# Mutating a nanobody against the glyceraldehyde dehydrogenase medium chain

The target was the glyceraldehyde dehydrogenase medium chain (cutB) of *Sulfolobus acidocaldarius*.

Target sequence: MYPPEFSYVRAESLQEALKFLEGNDNTRPLAGGQSLIPMLKLRVLSPDYILDINRLNELNYVKTSLNGVSIGALTRYHDILSNDIVKSKVPLMHHATRTIGDMQVRNMGTIGGAISNADPASDMPVVLTALNATIILSSASGSRSVKALDFFKGPFTTDTNKGELVTQIEVPVLDGYKTVYKKVVRRAGDYALASVALAIKLKGNEIEDIKLAYGGVHDKPFRAMEVEKNVIGKKLNDDLVKDIASKVSSQINPPSDHRGSSWYRREVVKVLTMKAFKEVA

Starting nanobody, numbered sequentially along the chain: QVQLVESGGGVVQPGRSLRLSCAASGFTFSDYYMGWYRQAPGKQRELVAYIYGSSGSTYYADSVKGRFTISRDNSKNTMYLQMNSLKPEDTAVYYCARGDYSLPDYFDYWGQGTQVTVSS

Predicted complex (target, then binder):
Amino acid sequence: MYPPEFSYVRAESLQEALKFLEGNDNTRPLAGGQSLIPMLKLRVLSPDYILDINRLNELNYVKTSLNGVSIGALTRYHDILSNDIVKSKVPLMHHATRTIGDMQVRNMGTIGGAISNADPASDMPVVLTALNATIILSSASGSRSVKALDFFKGPFTTDTNKGELVTQIEVPVLDGYKTVYKKVVRRAGDYALASVALAIKLKGNEIEDIKLAYGGVHDKPFRAMEVEKNVIGKKLNDDLVKDIASKVSSQINPPSDHRGSSWYRREVVKVLTMKAFKEVA
Amino acid sequence: QVQLVESGGGVVQPGRSLRLSCAASGFTFSDYYMGWYRQAPGKQRELVAYIYGSSGSTYYADSVKGRFTISRDNSKNTMYLQMNSLKPEDTAVYYCARGDYSLPDYFDYWGQGTQVTVSS
Repeated sequence: MYPPEFSYVRAESLQEALKFLEGNDNTRPLAGGQSLIPMLKLRVLSPDYILDINRLNELNYVKTSLNGVSIGALTRYHDILSNDIVKSKVPLMHHATRTIGDMQVRNMGTIGGAISNADPASDMPVVLTALNATIILSSASGSRSVKALDFFKGPFTTDTNKGELVTQIEVPVLDGYKTVYKKVVRRAGDYALASVALAIKLKGNEIEDIKLAYGGVHDKPFRAMEVEKNVIGKKLNDDLVKDIASKVSSQINPPSDHRGSSWYRREVVKVLTMKAFKEVA
Repeated sequence: QVQLVESGGGVVQPGRSLRLSCAASGFTFSDYYMGWYRQAPGKQRELVAYIYGSSGSTYYADSVKGRFTISRDNSKNTMYLQMNSLKPEDTAVYYCARGDYSLPDYFDYWGQGTQVTVSS
């Protein structure tokens, strides 16, 4: 079966892009080079229009903001990796970006493209879920904010309405937290079989606050909120970490695919959890 | 060998119902999410619904939400699409597909499709 025909359109401004999306329902925005080629080959999600937004330099930035760090949706991964603001203020994101591999993703991928694609095994959605970042959705009629916990709805599914485009991500700065991102891959640079993002604030050995999220092991990034609440005020030790690992492993719903089985992913989650806490202890 | 076989298509009047079935073999069915897609004449193939894993999280395209229900019976290796209040716009070939959890927009196996025609 041959790919269907499509029309290529390039936007020169954000307003132009948003107006085009308002008027043309079956349109896929192109941000970087990566997300569109598999869809065209599959014919299942082939658009009538490909809207190229790569020229929208107004969406390519990293800035400090009142509430944290603001990142434009077209900011490339390699720019995030090398950015001093991200390194110093959002080390969890920096560490996760370092794990993104050599398969063109770092040089071609954008943060907006990654989260709009919403692959359950992708690194950036896990980081944003752990931080409960704010995602800005813009349309021709205005903009709205959605928290990462409410944005990812399921496999390849987001809270994006018709005519909306992700334009900005606002990430909180977590002063006093230790952070770690870990993943297990079949091959270096691949999407994760399983991943963990941990941000923890300790008062002595007591857990003052904790943010714990997982990728590759649920239909969307999994935030272990019940476990987080239950461990506040407890002393961090090996027995508590084993209990956390066991509880999280029982709460996930990992799939099977060509990368790994459901049962293997459950075991990997236990090991990843223990390794993540060891690194921050 | 992975096989997906759709059935249950037919010709019906507007407002009536049909139930599609997808019989799966050659893999551990309960470990995979599954989808229904459709392709109307002269149009591109589009997502209708997904159903995830054994616990059954679901997603529906806006055009069918509230009218269509996706389900699965893992003991029978079968996925279903209950299509109520059918409209002429629902006329299409309906495809069963197995989703690849790790790759966005990738479905590694497809059925041959079943025709649904809604006309007065």

All structures and changes in binding were predicted by computation, and none was checked by measurement.

## Round 1: D31Q and P104W

After D31Q in CDR1 and P104W in CDR3, the binder was predicted to bind as poorly as before. Neither it nor the starting design could be placed reliably on the target, so no contacts could be assigned to the new amide or indole. Both mutations were dropped.

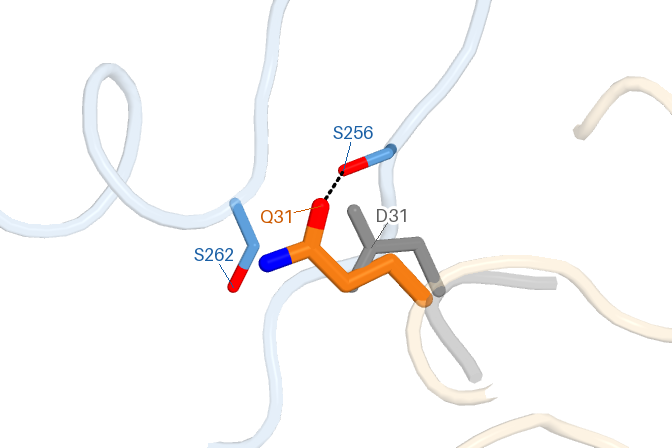
D31Q beside target Ser256 and Ser262, with the old side chain in gray, the new one in orange and target residues in blue. Only one of the repeated predictions is pictured each time, with dashes for its possible hydrogen bonds; the text follows the consensus of the predictions, so the two can differ.

## Round 2: Y101W, L103E and P104F

With Y101W, L103E and P104F installed, the nanobody was modelled as a roughly equivalent binder. Adding aromatic surface and a negative charge to CDR3 left its position on the target uncertain, and the starting design remained the parent.

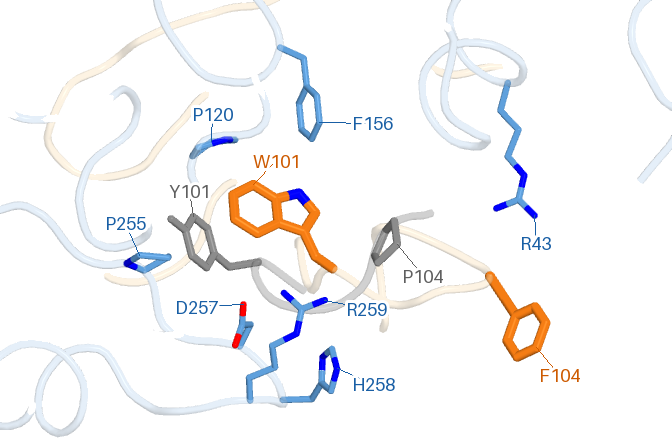
Y101W and P104F, with the old binder superimposed on the new pose, among target residues including Arg43, Phe156 and His258.

## Round 3: Y50W and Y101W

With Y50W in CDR2 and Y101W in CDR3, the binder was expected to bind far more tightly. A defined interface emerged: Trp50 rested against target Pro155, while Trp101 touched target Pro120, Pro155, His218, Asp219 and Pro255.

Broad indole rings stack well against proline, which plausibly anchored the complex. Neither mutation could take sole credit, since the other changes in round 2 might have masked a benefit from Y101W. This variant became the parent.

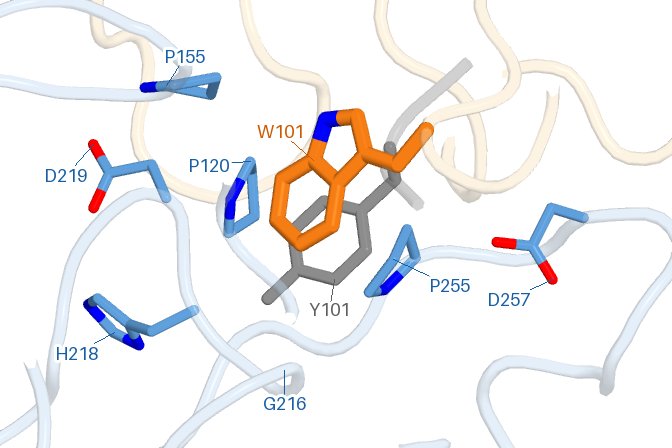
Y101W among target residues including Pro120, Pro155, His218, Asp219 and Pro255.

## Round 4: Y33H, G53P and S55G

Once Y33H in CDR1 and G53P and S55G in CDR2 were introduced, the computed interaction stayed about as strong. Neither tyrosine nor histidine at position 33 engaged the target consistently. Gly55 lost the serine's hydrogen bond to target Asp219, whereas Pro53, unlike glycine, reached target Pro255.

Binder Tyr52 also gained contact with target Pro155 and hydrogen bonds to the target backbone at His218 and Asp219. Gains and losses may have cancelled, and the parent was kept.

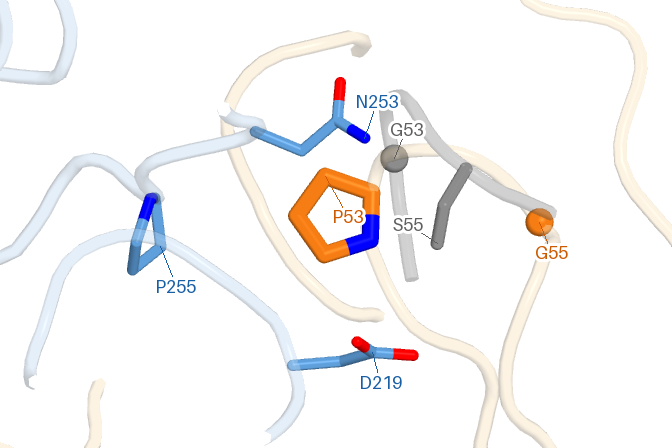
G53P and S55G near target Asp219, Asn253 and Pro255.

## Round 5: W101F

After W101F, the binder was predicted to bind much as before. The smaller ring kept target Pro120 and Pro155 but exchanged His218, Asp219 and Pro255 for Phe156. Binder Asp31 also stopped packing against target Ser256. Phenylalanine apparently served this nonpolar patch about as well as tryptophan, but the mutation was not retained.

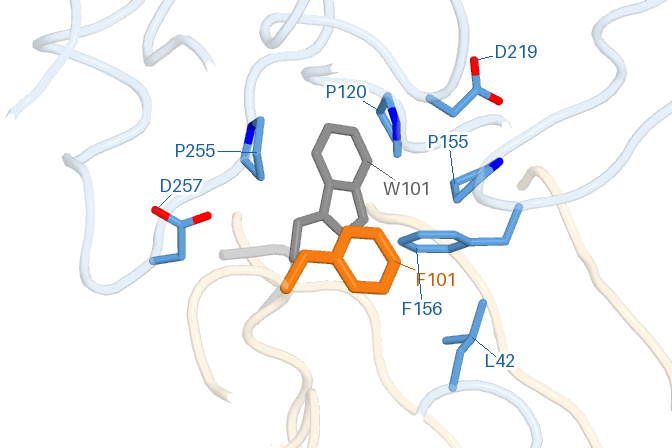
W101F with target residues including Pro120, Pro155, Phe156 and Pro255.

## Round 6: G53P, S55G and S57N

With G53P, S55G and S57N installed in CDR2, the prediction was for a probably inferior binder. Pro53 again met target Pro255, and Gly55 gave up the hydrogen bond to target Asp219. Asn57 touched and hydrogen-bonded to that aspartate just as serine had, and binder Tyr52 gained a bond to its backbone. These contacts offered no clear reason for a decline. The parent stood.

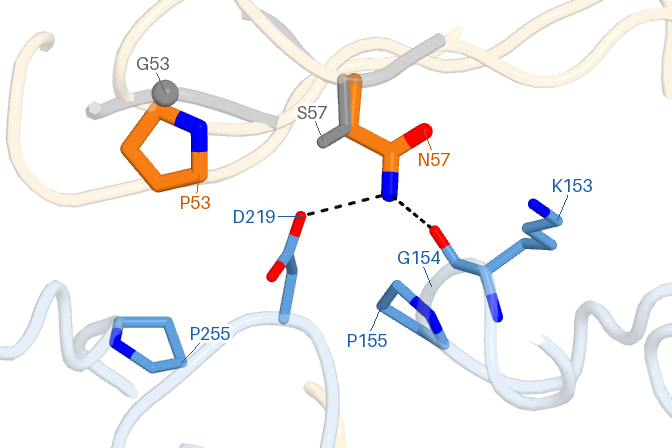
S57N and G53P near target Lys153, Gly154, Pro155, Asp219 and Pro255.

## Round 7: S55G, W101F and Y106W

With S55G, W101F and Y106W, the binder was expected to bind much more tightly. In CDR3, Tyr106 had lain against target Leu42 and Phe156, whereas Trp106 met target Lys41, Val44 and Phe156. Phe101 traded the tryptophan's wider reach for target Pro155 and Phe156, and Gly55 lost the bond to target Asp219.

Because W101F alone had been neutral and S55G had accompanied no earlier gain, better nonpolar packing at position 106 was a reasonable inference, although the mutations may have cooperated. All three entered the parent.

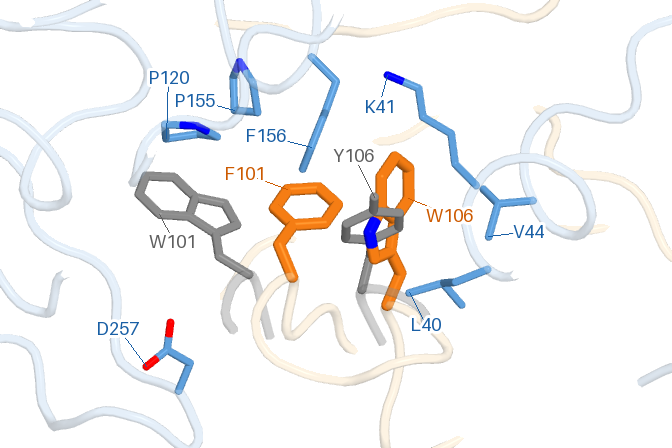
W101F and Y106W with target residues including Lys41, Val44, Pro155 and Phe156.

## Round 8: G53P and L103I

Once G53P and L103I were introduced, the modelled interaction was essentially unaltered in strength. Ile103 in CDR3 leaned on target His258 as leucine had, consistent with their similar size and chemistry. Pro53 and binder Tyr33 gained contact with target Pro255, and binder Tyr52 and Ser54 engaged target Asn253. However, binder Ser57 lost its hydrogen bond to the backbone of target Lys153. Neither mutation was kept.

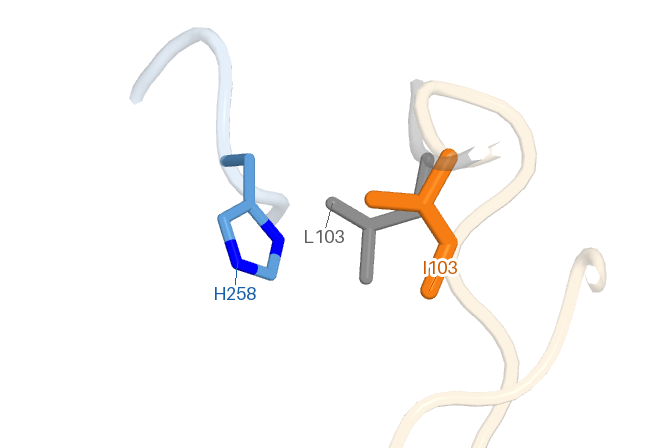
L103I beside target His258.

## Round 9: G53P, F101W and W106Y

After G53P, F101W and W106Y, the binder was predicted to bind more loosely. It shifted on the target, and Tyr106 kept target Phe156 but traded Lys41 and Val44 for Arg43. Trp101 added target Leu40 to Pro155 and Phe156, while Pro53 reached target Pro255 and binder Tyr52 met target Asn253.

Losing the grip on the target's helical Lys41 and Val44 may have outweighed these additions, though no mutation was isolated. The parent was unchanged.

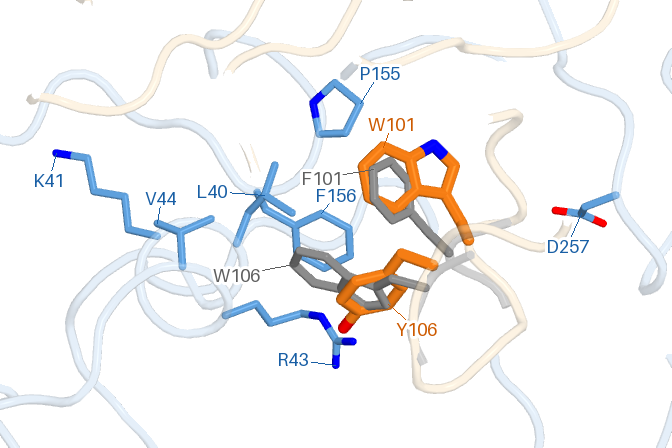
F101W and W106Y with target residues including Leu40, Lys41, Arg43, Val44 and Phe156.

## Round 10: W106M

With W106M installed, the nanobody was modelled as a superior binder. Met106 touched the same target residues as tryptophan: Lys41, Val44 and Phe156. Elsewhere, the backbone of binder Phe101 gained a hydrogen bond to target Lys41, and binder Trp50 and Tyr52 reached target Phe156 and Asn253, respectively. Binder Ser57 lost its bond to the backbone of target Lys153.

The slimmer, flexible methionine may have covered the patch while letting its neighbors settle closer. W106M joined the parent.

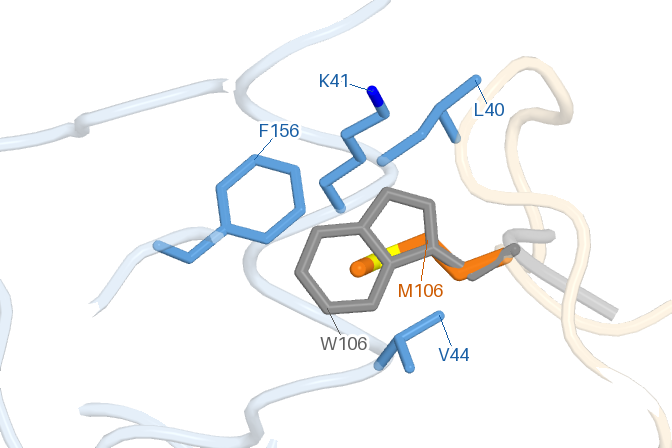
W106M beside target Leu40, Lys41, Val44 and Phe156.

## Round 11: G53P

With G53P alone, the binder was expected to bind about as tightly as the parent. Proline supplied a contact with target Pro255 that glycine lacked. Binder Tyr52 gained target Pro155 and a bond to the His218 backbone, but ceded its packing against target Asn253 to binder Ser54. Binder Trp50 lost target Phe156. The proline seemed mainly to redistribute contacts and was not adopted.

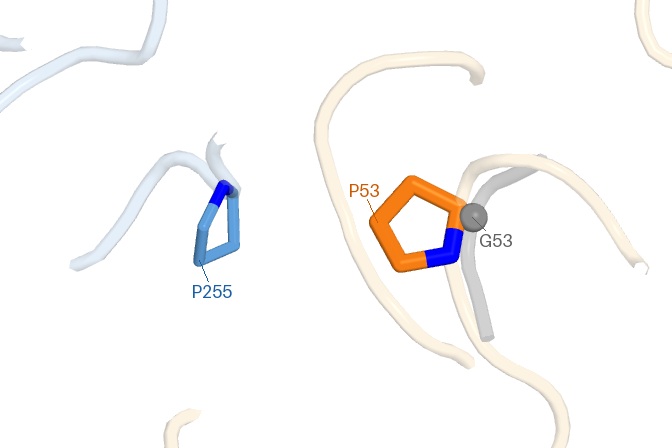
G53P beside target Pro255.

## Round 12: Y33F and M106W

Once Y33F and M106W were introduced, the computed interaction weakened slightly. Phe33 lost the tyrosine's contacts with target Pro155 and Pro255, while Trp106 added target Leu45 to the methionine's partners. Binder Gln44 gained a bond to the backbone of target Tyr2, but among other rearrangements, binder Trp50 lost target Phe156 and binder Tyr52 stopped packing against target Asn253.

Those two losses reversed gains from round 10, suggesting that bulk at position 106 disturbed the wider fit. The parent was retained.

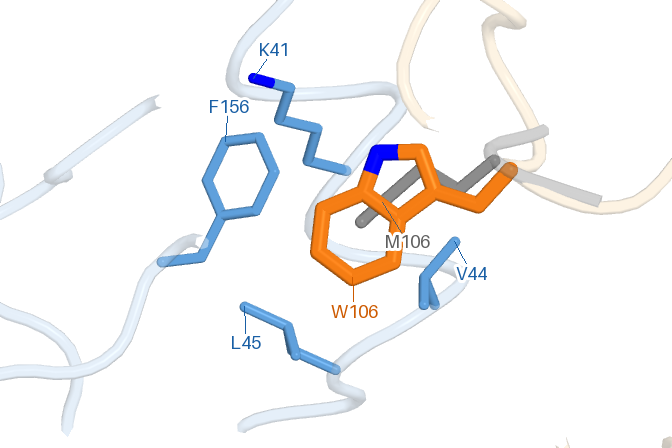
M106W beside target Lys41, Val44, Leu45 and Phe156.

## Round 13: W50Y, G53P and M106W

After W50Y, G53P and M106W, the binder was predicted to bind more loosely. Tyr50 kept target Pro155 and hydrogen-bonded to its backbone, but lost Leu45 and Phe156. Trp106 added target Leu45, and Pro53 met target Pro255. Binder Ser102 gained a bond to target His258, while the backbone of binder Phe101 lost its bond to target Lys41.

Reduced nonpolar coverage at position 50 may have contributed, but undoing round 10 could itself have explained the decline. None of the mutations was kept.

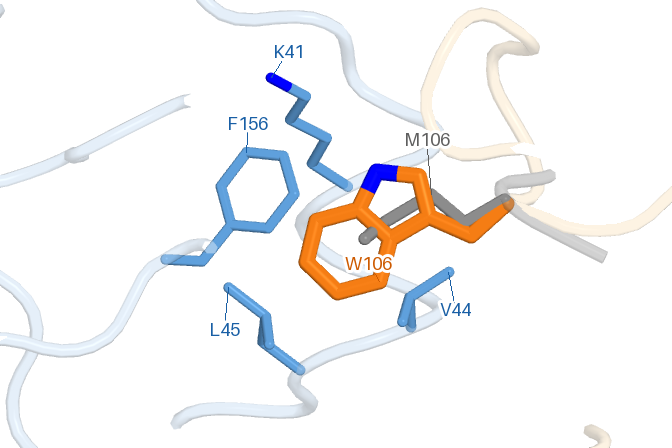
M106W with target Lys41, Val44, Leu45 and Phe156.

## Round 14: Y33F

With Y33F installed, the nanobody was modelled as a roughly equivalent binder. Without its hydroxyl, the ring no longer held target Pro155 and Pro255. Hydrogen bonds from binder Tyr52 and Ser57 to target Asp219 disappeared, as did that between binder Phe101 and target Lys41. New packing by binder Tyr52, Ser54 and Asp105 against target Pro155, Asn253 and Met1, respectively, may have compensated. The parent stayed.

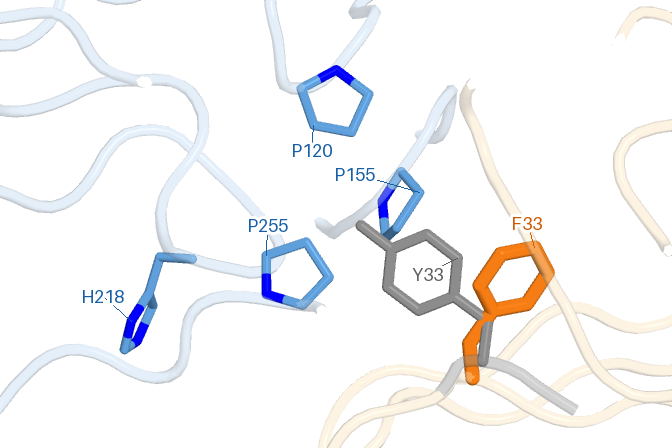
Y33F near target Pro120, Pro155, His218 and Pro255.

## The resulting design

The best design arose in round 10. It carried Y50W, S55G, Y101F and Y106M relative to the start and was predicted to bind far more tightly, with moderate confidence in the modelled interface.

Final sequence: QVQLVESGGGVVQPGRSLRLSCAASGFTFSDYYMGWYRQAPGKQRELVAWIYGSGGSTYYADSVKGRFTISRDNSKNTMYLQMNSLKPEDTAVYYCARGDFSLPDMFDYWGQGTQVTVSS

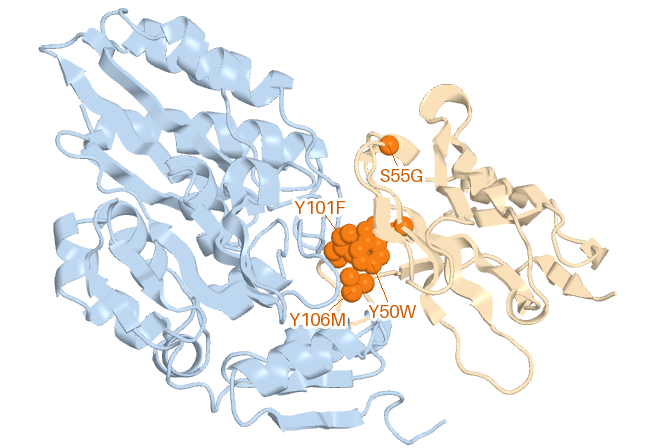
The final complex, with the target in pale blue, the binder in pale orange and side chains that differ from the start as orange spheres.

## What this target wants from a binder

The predictions favored nonpolar coverage of target Pro155 and Phe156, supplied by tryptophan at binder position 50 and an aromatic ring at 101. At binder position 106, which also faced target Lys41 and Val44, they preferred flexible methionine to tryptophan and, less directly, to tyrosine.

Polar binder residues surrounded this core. Asp31 hydrogen-bonded to target Ser256, Asp100 to target His258, and Tyr52, Ser54 and Ser57 to the target loops bearing Asp219 and Asn253, although none was tested alone. Phenylalanine at binder position 33, proline at 53 and isoleucine at 103 were tolerated without evident benefit, and the Ser55 hydrogen bond appeared dispensable.

The predictions argued against returning a bulky ring to position 106, and against valuing a new contact without checking what it displaced elsewhere.